Target, a nucleotidyltransferase domain-containing protein from Bacillales: MLPKHISNELVKIAESYHIDQLLLFGSRAHGDADERSDIDIAVIAPHLNQRQWLDLTERIEEVPTLLKFDLIRWESAPEELKSEIKKRTFRSIMLTNIKM

Starting design, an 83-residue minibinder: SLPEEFKRQVRSREITIEEAYYDTYNEFLRRFKERMGNPSEAEREAFIDQMLPIMHRLKDLEREGKLTDAELIDKLFEELGAL

In silico complex, binder last:
């Protein structure tokens, strides 16, 4: 699970960049991650160009937290990774549904 | 005092050190807003730009095991309070 303050900040950032979806995956999505576990986020943002993507990643890194983000861009992720995320537990952090 | 309260709450597991870190950030933003009386967005952003290097450096020290929870809280209040 994500600390609420982090999920709130991520939702605000996602809305300002018009991101389609944020997916939490990895140990935090499985339900019993350590307090200090990394935050694994897949970002679904087919409309962002490369500059906007870099700006987004910088903005996420500015969230005040002791925890480390591990970000992937869904659209450029290896298909093996996408398949693994889809087969295992993941959680949508924000509004829109993504078709699996 | 607030740093002593945060240290007590972390020791008692009332809040996590992550929560104390974030709550400290928000406390100094709140103090800045009170001090400025309705700062512009540019003024707010500039203050955050002063806070972030301090917070990131202390985060790095904590990750390296060089600060206890109590020391992290104390240094946050000391250094952010000097801004």
């Amino acid at each position: 699970m994500l600390p609420k303050h982090i999920s709130n900040e991520l939702v605000k950032i996602a809305e300002s960049y018009h991101i389609d979806q944020l997916l939490l995956f990895g140990s935090r999505a499985h339900g019993d991650a350590d307090e200090r576990s990394d935050i694994d986020i897949a970002v679904i943002a087919p409309h962002l160009n490369q500059r906007q993507w870099l700006d987004l990643t910088e903005r996420i890194e500015e969230v005040p937290t002791l925890l480390k983000f591990d970000l992937i861009r869904w659209e450029s992720a290896p298909e093996e990774l996408k398949s693994e995320i889809k087969k295992r537990t993941f959680r949508s952090i924000m509004l829109t549904n993504i078709k699996m | 005092s607030l740093p002593e309260e945060f240290k007590r709450q972390v020791r008692s597991r009332e809040i996590t050190i992550e929560e104390a870190y974030y709550d400290t950030y928000n406390e100094f933003l709140r103090r800045f807003k009170e001090r400025m009386g309705n700062p512009s967005e540019a003024e707010r952003e500039a203050f955050i730009d002063q806070m972030l290097p301090i917070m990131h450096r202390l985060k790095d020290l904590e990750r390296e095991g060089k600060l206890t929870d109590a020391e992290l809280i104390d240094k946050l209040f000391e250094e952010l309070g000097a801004l």

The site centers on a target loop running from Pro64 through Thr65, Leu66 and Leu67 to Lys68. Around it lie the helical residues His5, Ile6, Glu9, Arg59, Glu61 and Glu62, and a charged loop bearing Glu35, Arg36 and Asp38. The binder faces this surface mainly with helices 2 and 3.

All structures and effects on binding described here are computed predictions, not measurements. Each trial makes one or more replacements in the template, the best design up to that point, and is compared with it.

## Trial 1

Y21F with R63K ranks far lower than the starting template. In the template, Tyr21 of helix 2 rests against target Pro64, Thr65 and Leu66, while Arg63 of helix 3 hydrogen-bonds to the Leu66 backbone. The variant cannot be placed reliably, and this trial does not separate the two replacements.

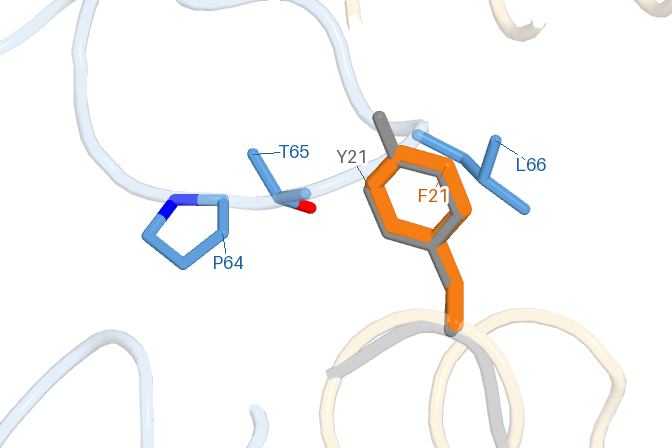
Y21F beside target Pro64, Thr65 and Leu66, with the old side chain gray, the new one orange and target residues blue. Only one of the repeated predictions is pictured each time, with dashes for its possible hydrogen bonds; the text goes by what most predictions agree on, which may be fewer bonds.

## Trial 2

K59M with D69E is computed to be unfavorable. Methionine at position 59 of helix 3 still touches target Leu66 but loses the lysine's packing and backbone hydrogen bond with Thr65. On helix 4, Glu69 gains a salt bridge to target Arg36 but approaches the like-charged Glu35, and binder Ile17 also meets Arg36. The lost bond or the repulsion may outweigh these gains.

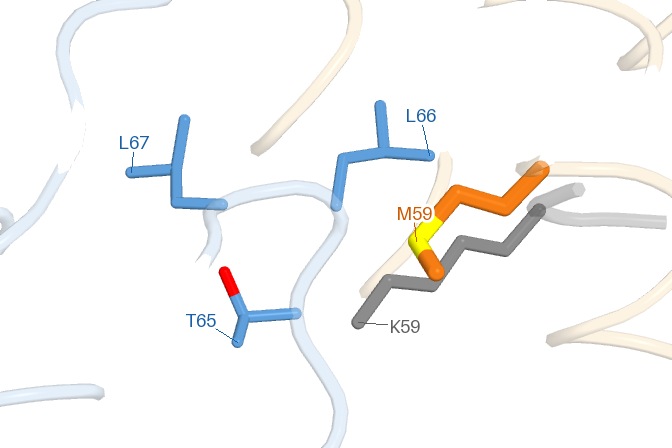
K59M with target Thr65, Leu66 and Leu67.

## Trial 3

E18S is predicted to be strongly deleterious. Glu18 of helix 2 hydrogen-bonds to target His5, Thr65 and the backbone of Leu66. Serine yields no dependable complex, probably because a short, uncharged side chain cannot span these partners.

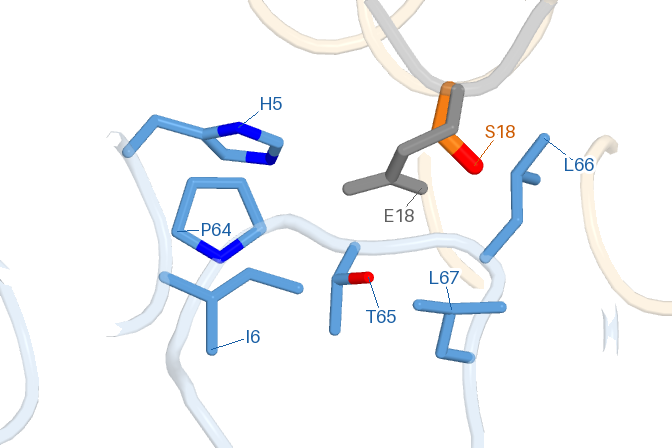
E18S overlaid on the template's pose, near target His5, Thr65 and Leu66.

## Trial 4

Together, E18D, Y22Q and D69F rank lower. Binder Asp18 preserves the glutamate's hydrogen bonds, and Phe69 makes no lasting contact. Gln22 of helix 2 still touches target His5 but lacks the tyrosine's packing against Pro64 and hydrogen bond to Glu9. That loss is a plausible cause, although binder Lys59 also stops packing against target Thr65.

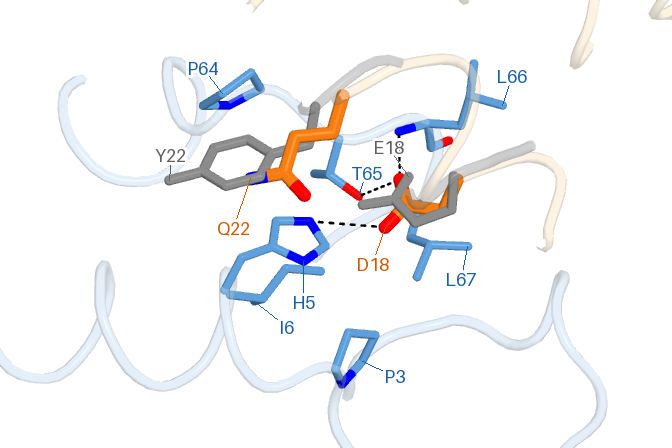
E18D and Y22Q with target His5, Pro64, Thr65 and Leu66.

## Trial 5

The combination of I17E, Y25V and H56K is computed to be highly unfavorable, and its placement is uncertain. On helix 2, it puts a charge where Ile17 meets target Leu66 and removes the Tyr25 ring from target Pro64. Either could disrupt nonpolar packing, whereas His56 of helix 3 only grazes target Glu61 in the template.

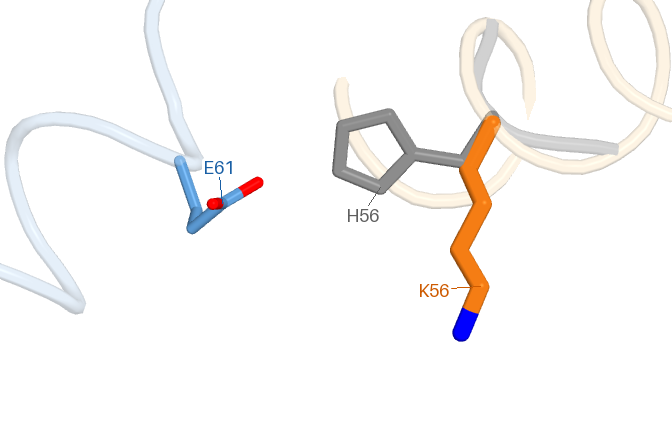
H56K overlaid on the template's pose, near target Glu61.

## Trial 6

Y22T ranks far lower, and no reliable complex emerges. Threonine is probably too small to reach across target His5, Glu9 and Pro64 as the tyrosine does, which agrees with the contacts lost by glutamine in trial 4.

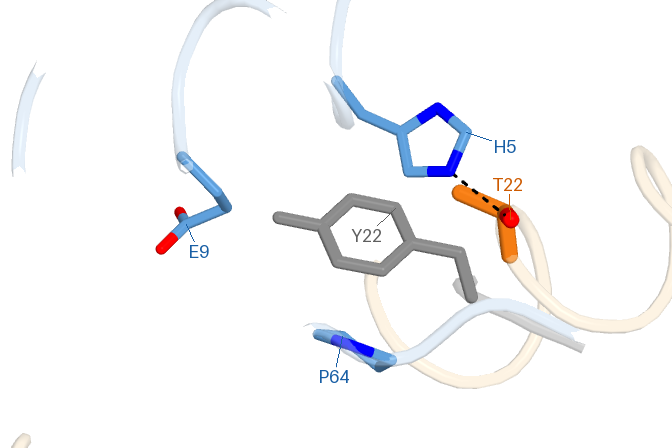
Y22T with target His5, Glu9 and Pro64.

## Trial 7

R63K alone is predicted to be strongly deleterious, leaving the binding mode undefined. Lysine keeps the charge but may not reproduce the arginine's hydrogen bond to the target Leu66 backbone. This replacement could account for trial 1, so the effect of Y21F remains unknown.

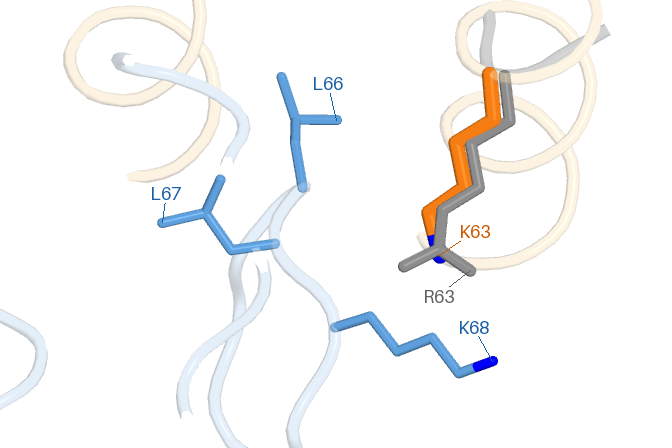
R63K overlaid on the template's pose, near target Leu66, Leu67 and Lys68.

## Trial 8

E18D, L52Q and R63M jointly rank higher, and all three enter the template. Binder Asp18 holds the same hydrogen bonds with a shorter, less flexible side chain, and Gln52 of helix 3 lies against target Glu62 as leucine does. Binder Tyr22 adds packing against target Glu9. Met63 gives up the bond to target Leu66, so losing that bond cannot alone explain trial 7. No single replacement can be credited with the gain.

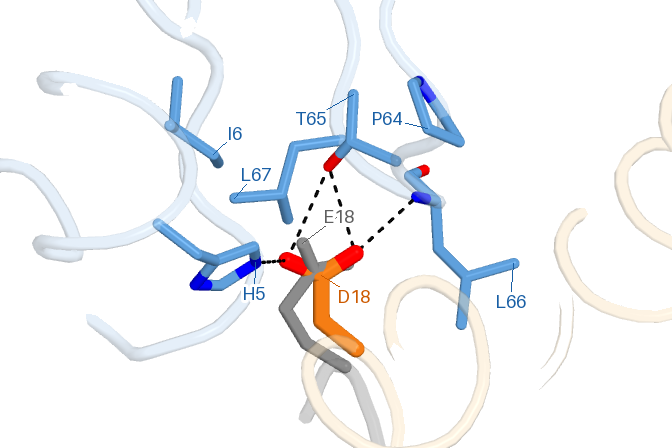
E18D with target His5, Thr65, Leu66 and Leu67.

## Trial 9

Against the new template, Y25Q is computed to be highly unfavorable. The variant has no trustworthy placement, suggesting that a flexible amide cannot substitute for the aromatic ring against target Pro64.

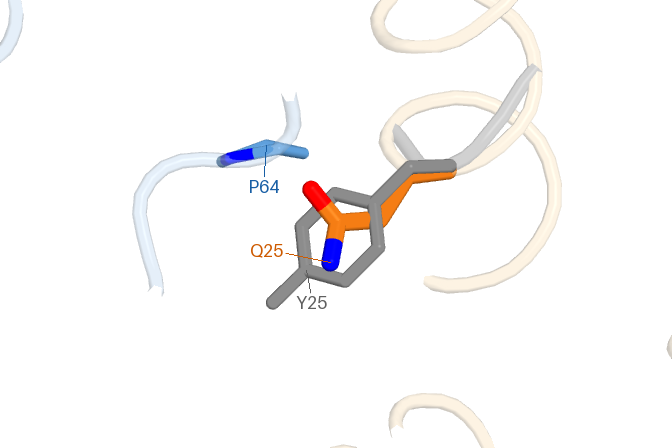
Y25Q overlaid on the template's pose, near target Pro64.

## Trial 10

Q52L with E62Y is predicted to be neutral, and the template is unchanged. Binder Leu52 maintains the contact with target Glu62. The binder's own position 62, on helix 3, trades a salt bridge with target Arg36 for packing against Leu66, possibly an even exchange.

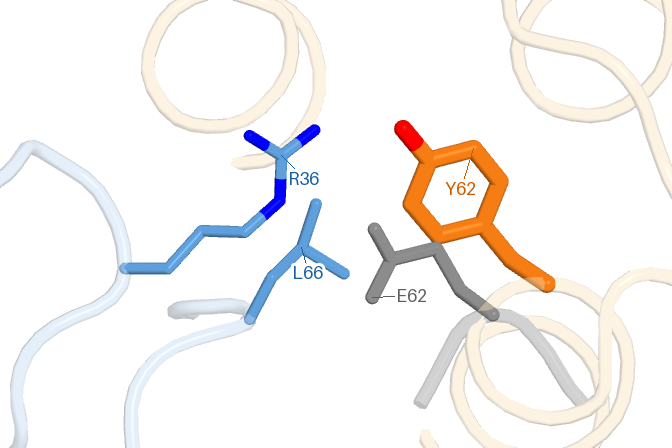
E62Y with target Arg36 and Leu66.

## Trial 11

D18P ranks far lower and gives no credible complex. Proline removes the carboxylate that bonds to target His5, Thr65 and Leu66, and may also distort helix 2. As with serine, the result points to a need for an acidic side chain here.

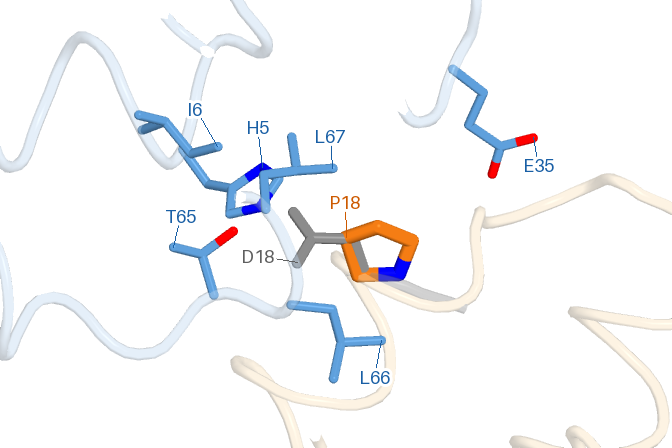
D18P overlaid on the template's pose, near target His5, Thr65 and Leu66.

## Trial 12

The pair E19N and E62I is predicted to be strongly deleterious. Glu19 of helix 2 only brushes target His5, while binder Glu62 pairs with target Arg36. Trial 10 loses that salt bridge at no net cost, and this variant cannot be positioned with confidence, so the contacts leave the drop unexplained.

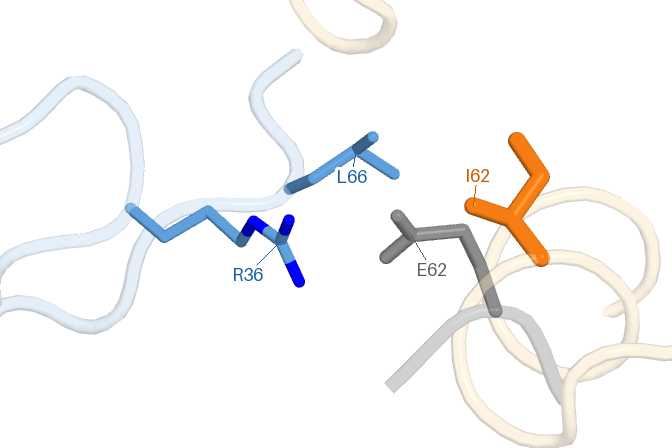
E62I with target Arg36 and Leu66.

## Trial 13

E19G with K59I is computed to be highly unfavorable, with no settled binding mode. Isoleucine cannot supply the hydrogen bonds that Lys59 makes in this template to the backbone of target Thr65 and Leu67. Glycine may additionally destabilize helix 2.

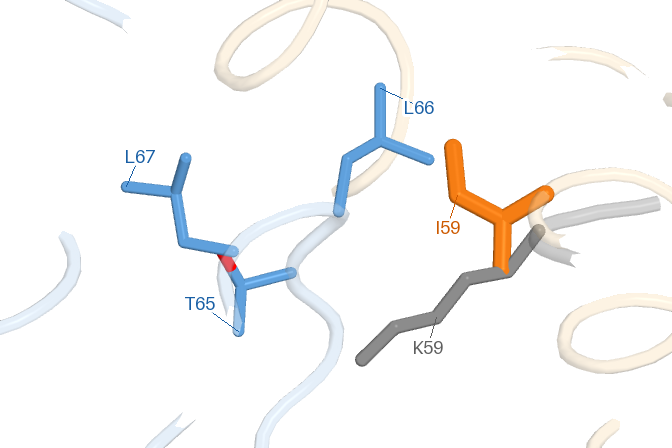
K59I overlaid on the template's pose, near target Thr65, Leu66 and Leu67.

## Trial 14

Q52V with M63R is predicted to be beneficial, and both are carried forward. Binder Val52 retains the packing against target Glu62, and Arg63 restores the hydrogen bond to the target Leu66 backbone. That bond is a likely contributor, though it is not tested separately. Binder Asp49 now sits near the like-charged target Glu62.

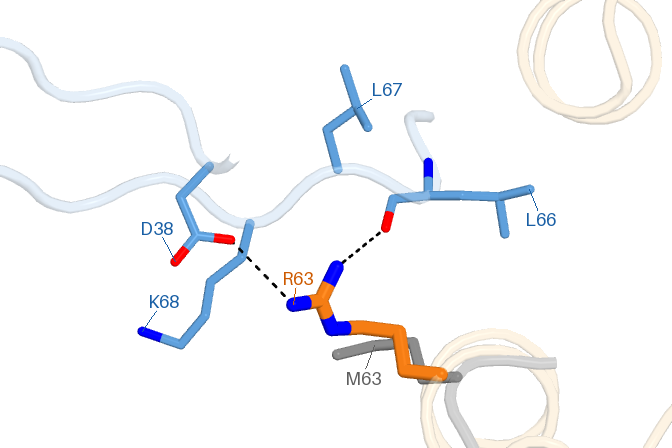
M63R with target Asp38, Leu66, Leu67 and Lys68.

## Trial 15

A variant carrying Y22K, M55V and K59V ranks far lower and cannot be placed reliably. It removes both the Tyr22 ring from target His5, Glu9 and Pro64 and the Lys59 amine from the target loop backbone. Met55 of helix 3 has only marginal contact with target Pro64, so the other two replacements are likelier causes.

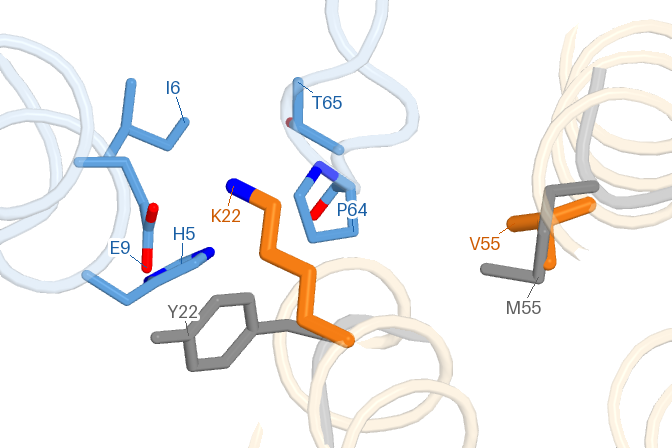
Y22K and M55V overlaid on the template's pose, near target His5, Glu9 and Pro64.

## Trial 16

E19D, Y21H and E62D are together computed to be unfavorable. Binder His21 keeps the tyrosine's loop contacts, Asp62 still pairs with target Arg36, and Asp19 has no stable partner. Binder Tyr22, however, loses its hydrogen bond and packing with target Glu9. This indirect loss may outweigh a new salt bridge between binder Asp69 and target Arg36.

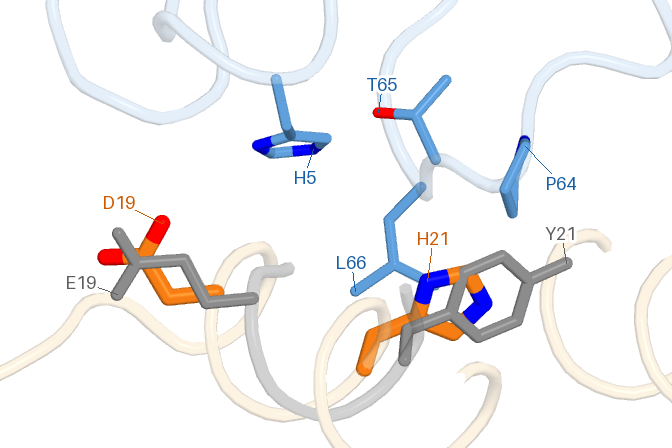
Y21H and E19D with target His5, Pro64, Thr65 and Leu66.

## Trial 17

E45R ranks higher and joins the template. Glu45 of helix 3 has no persistent target contact, whereas arginine forms a salt bridge with target Glu62. The charge reversal appears to gain more from this pairing than it loses by approaching target Arg59.

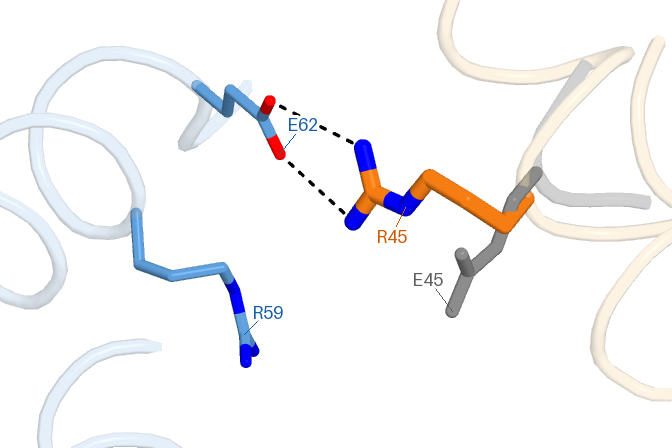
E45R with target Arg59 and Glu62.

## Final design and target preferences

The best design overall is that of trial 17: SLPEEFKRQVRSREITIDEAYYDTYNEFLRRFKERMGNPSEAERRAFIDQMVPIMHRLKDLEREGKLTDAELIDKLFEELGAL

It differs from the start by E18D, E45R and L52V, ranks far higher, and has a confidently predicted interface.

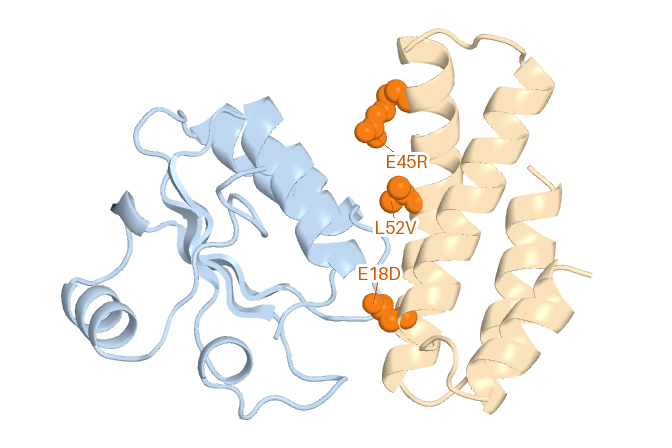
The final complex, with the target pale blue, the binder pale orange and side chains that differ from the start as orange spheres.

The predictions favor a binder that grips the target's Pro64 to Leu67 loop with both nonpolar packing and hydrogen bonds. On helix 2, this means an acid at position 18, aspartate in the best design, for target His5, Thr65 and the Leu66 backbone. It also means tyrosines at 22 and 25 against target Pro64, with Tyr22 reaching Glu9. Binder Ile17, Tyr21 and Leu72 cover target Leu66, although none is tested alone.

On helix 3, the predictions favor Lys59 and Arg63 for bonding to the loop backbone, and Arg45 for pairing with target Glu62. In the final model, Arg63 also forms a salt bridge with target Asp38. Binder position 52 appears permissive, and Tyr62 and Met63 are each tolerated in combination with other replacements. The clearest choices to avoid are serine or proline at 18, smaller polar residues in place of Tyr22 or Tyr25, and lysine at 63. Nonpolar residues at 59 also appear disfavored, though they are only tried alongside other replacements.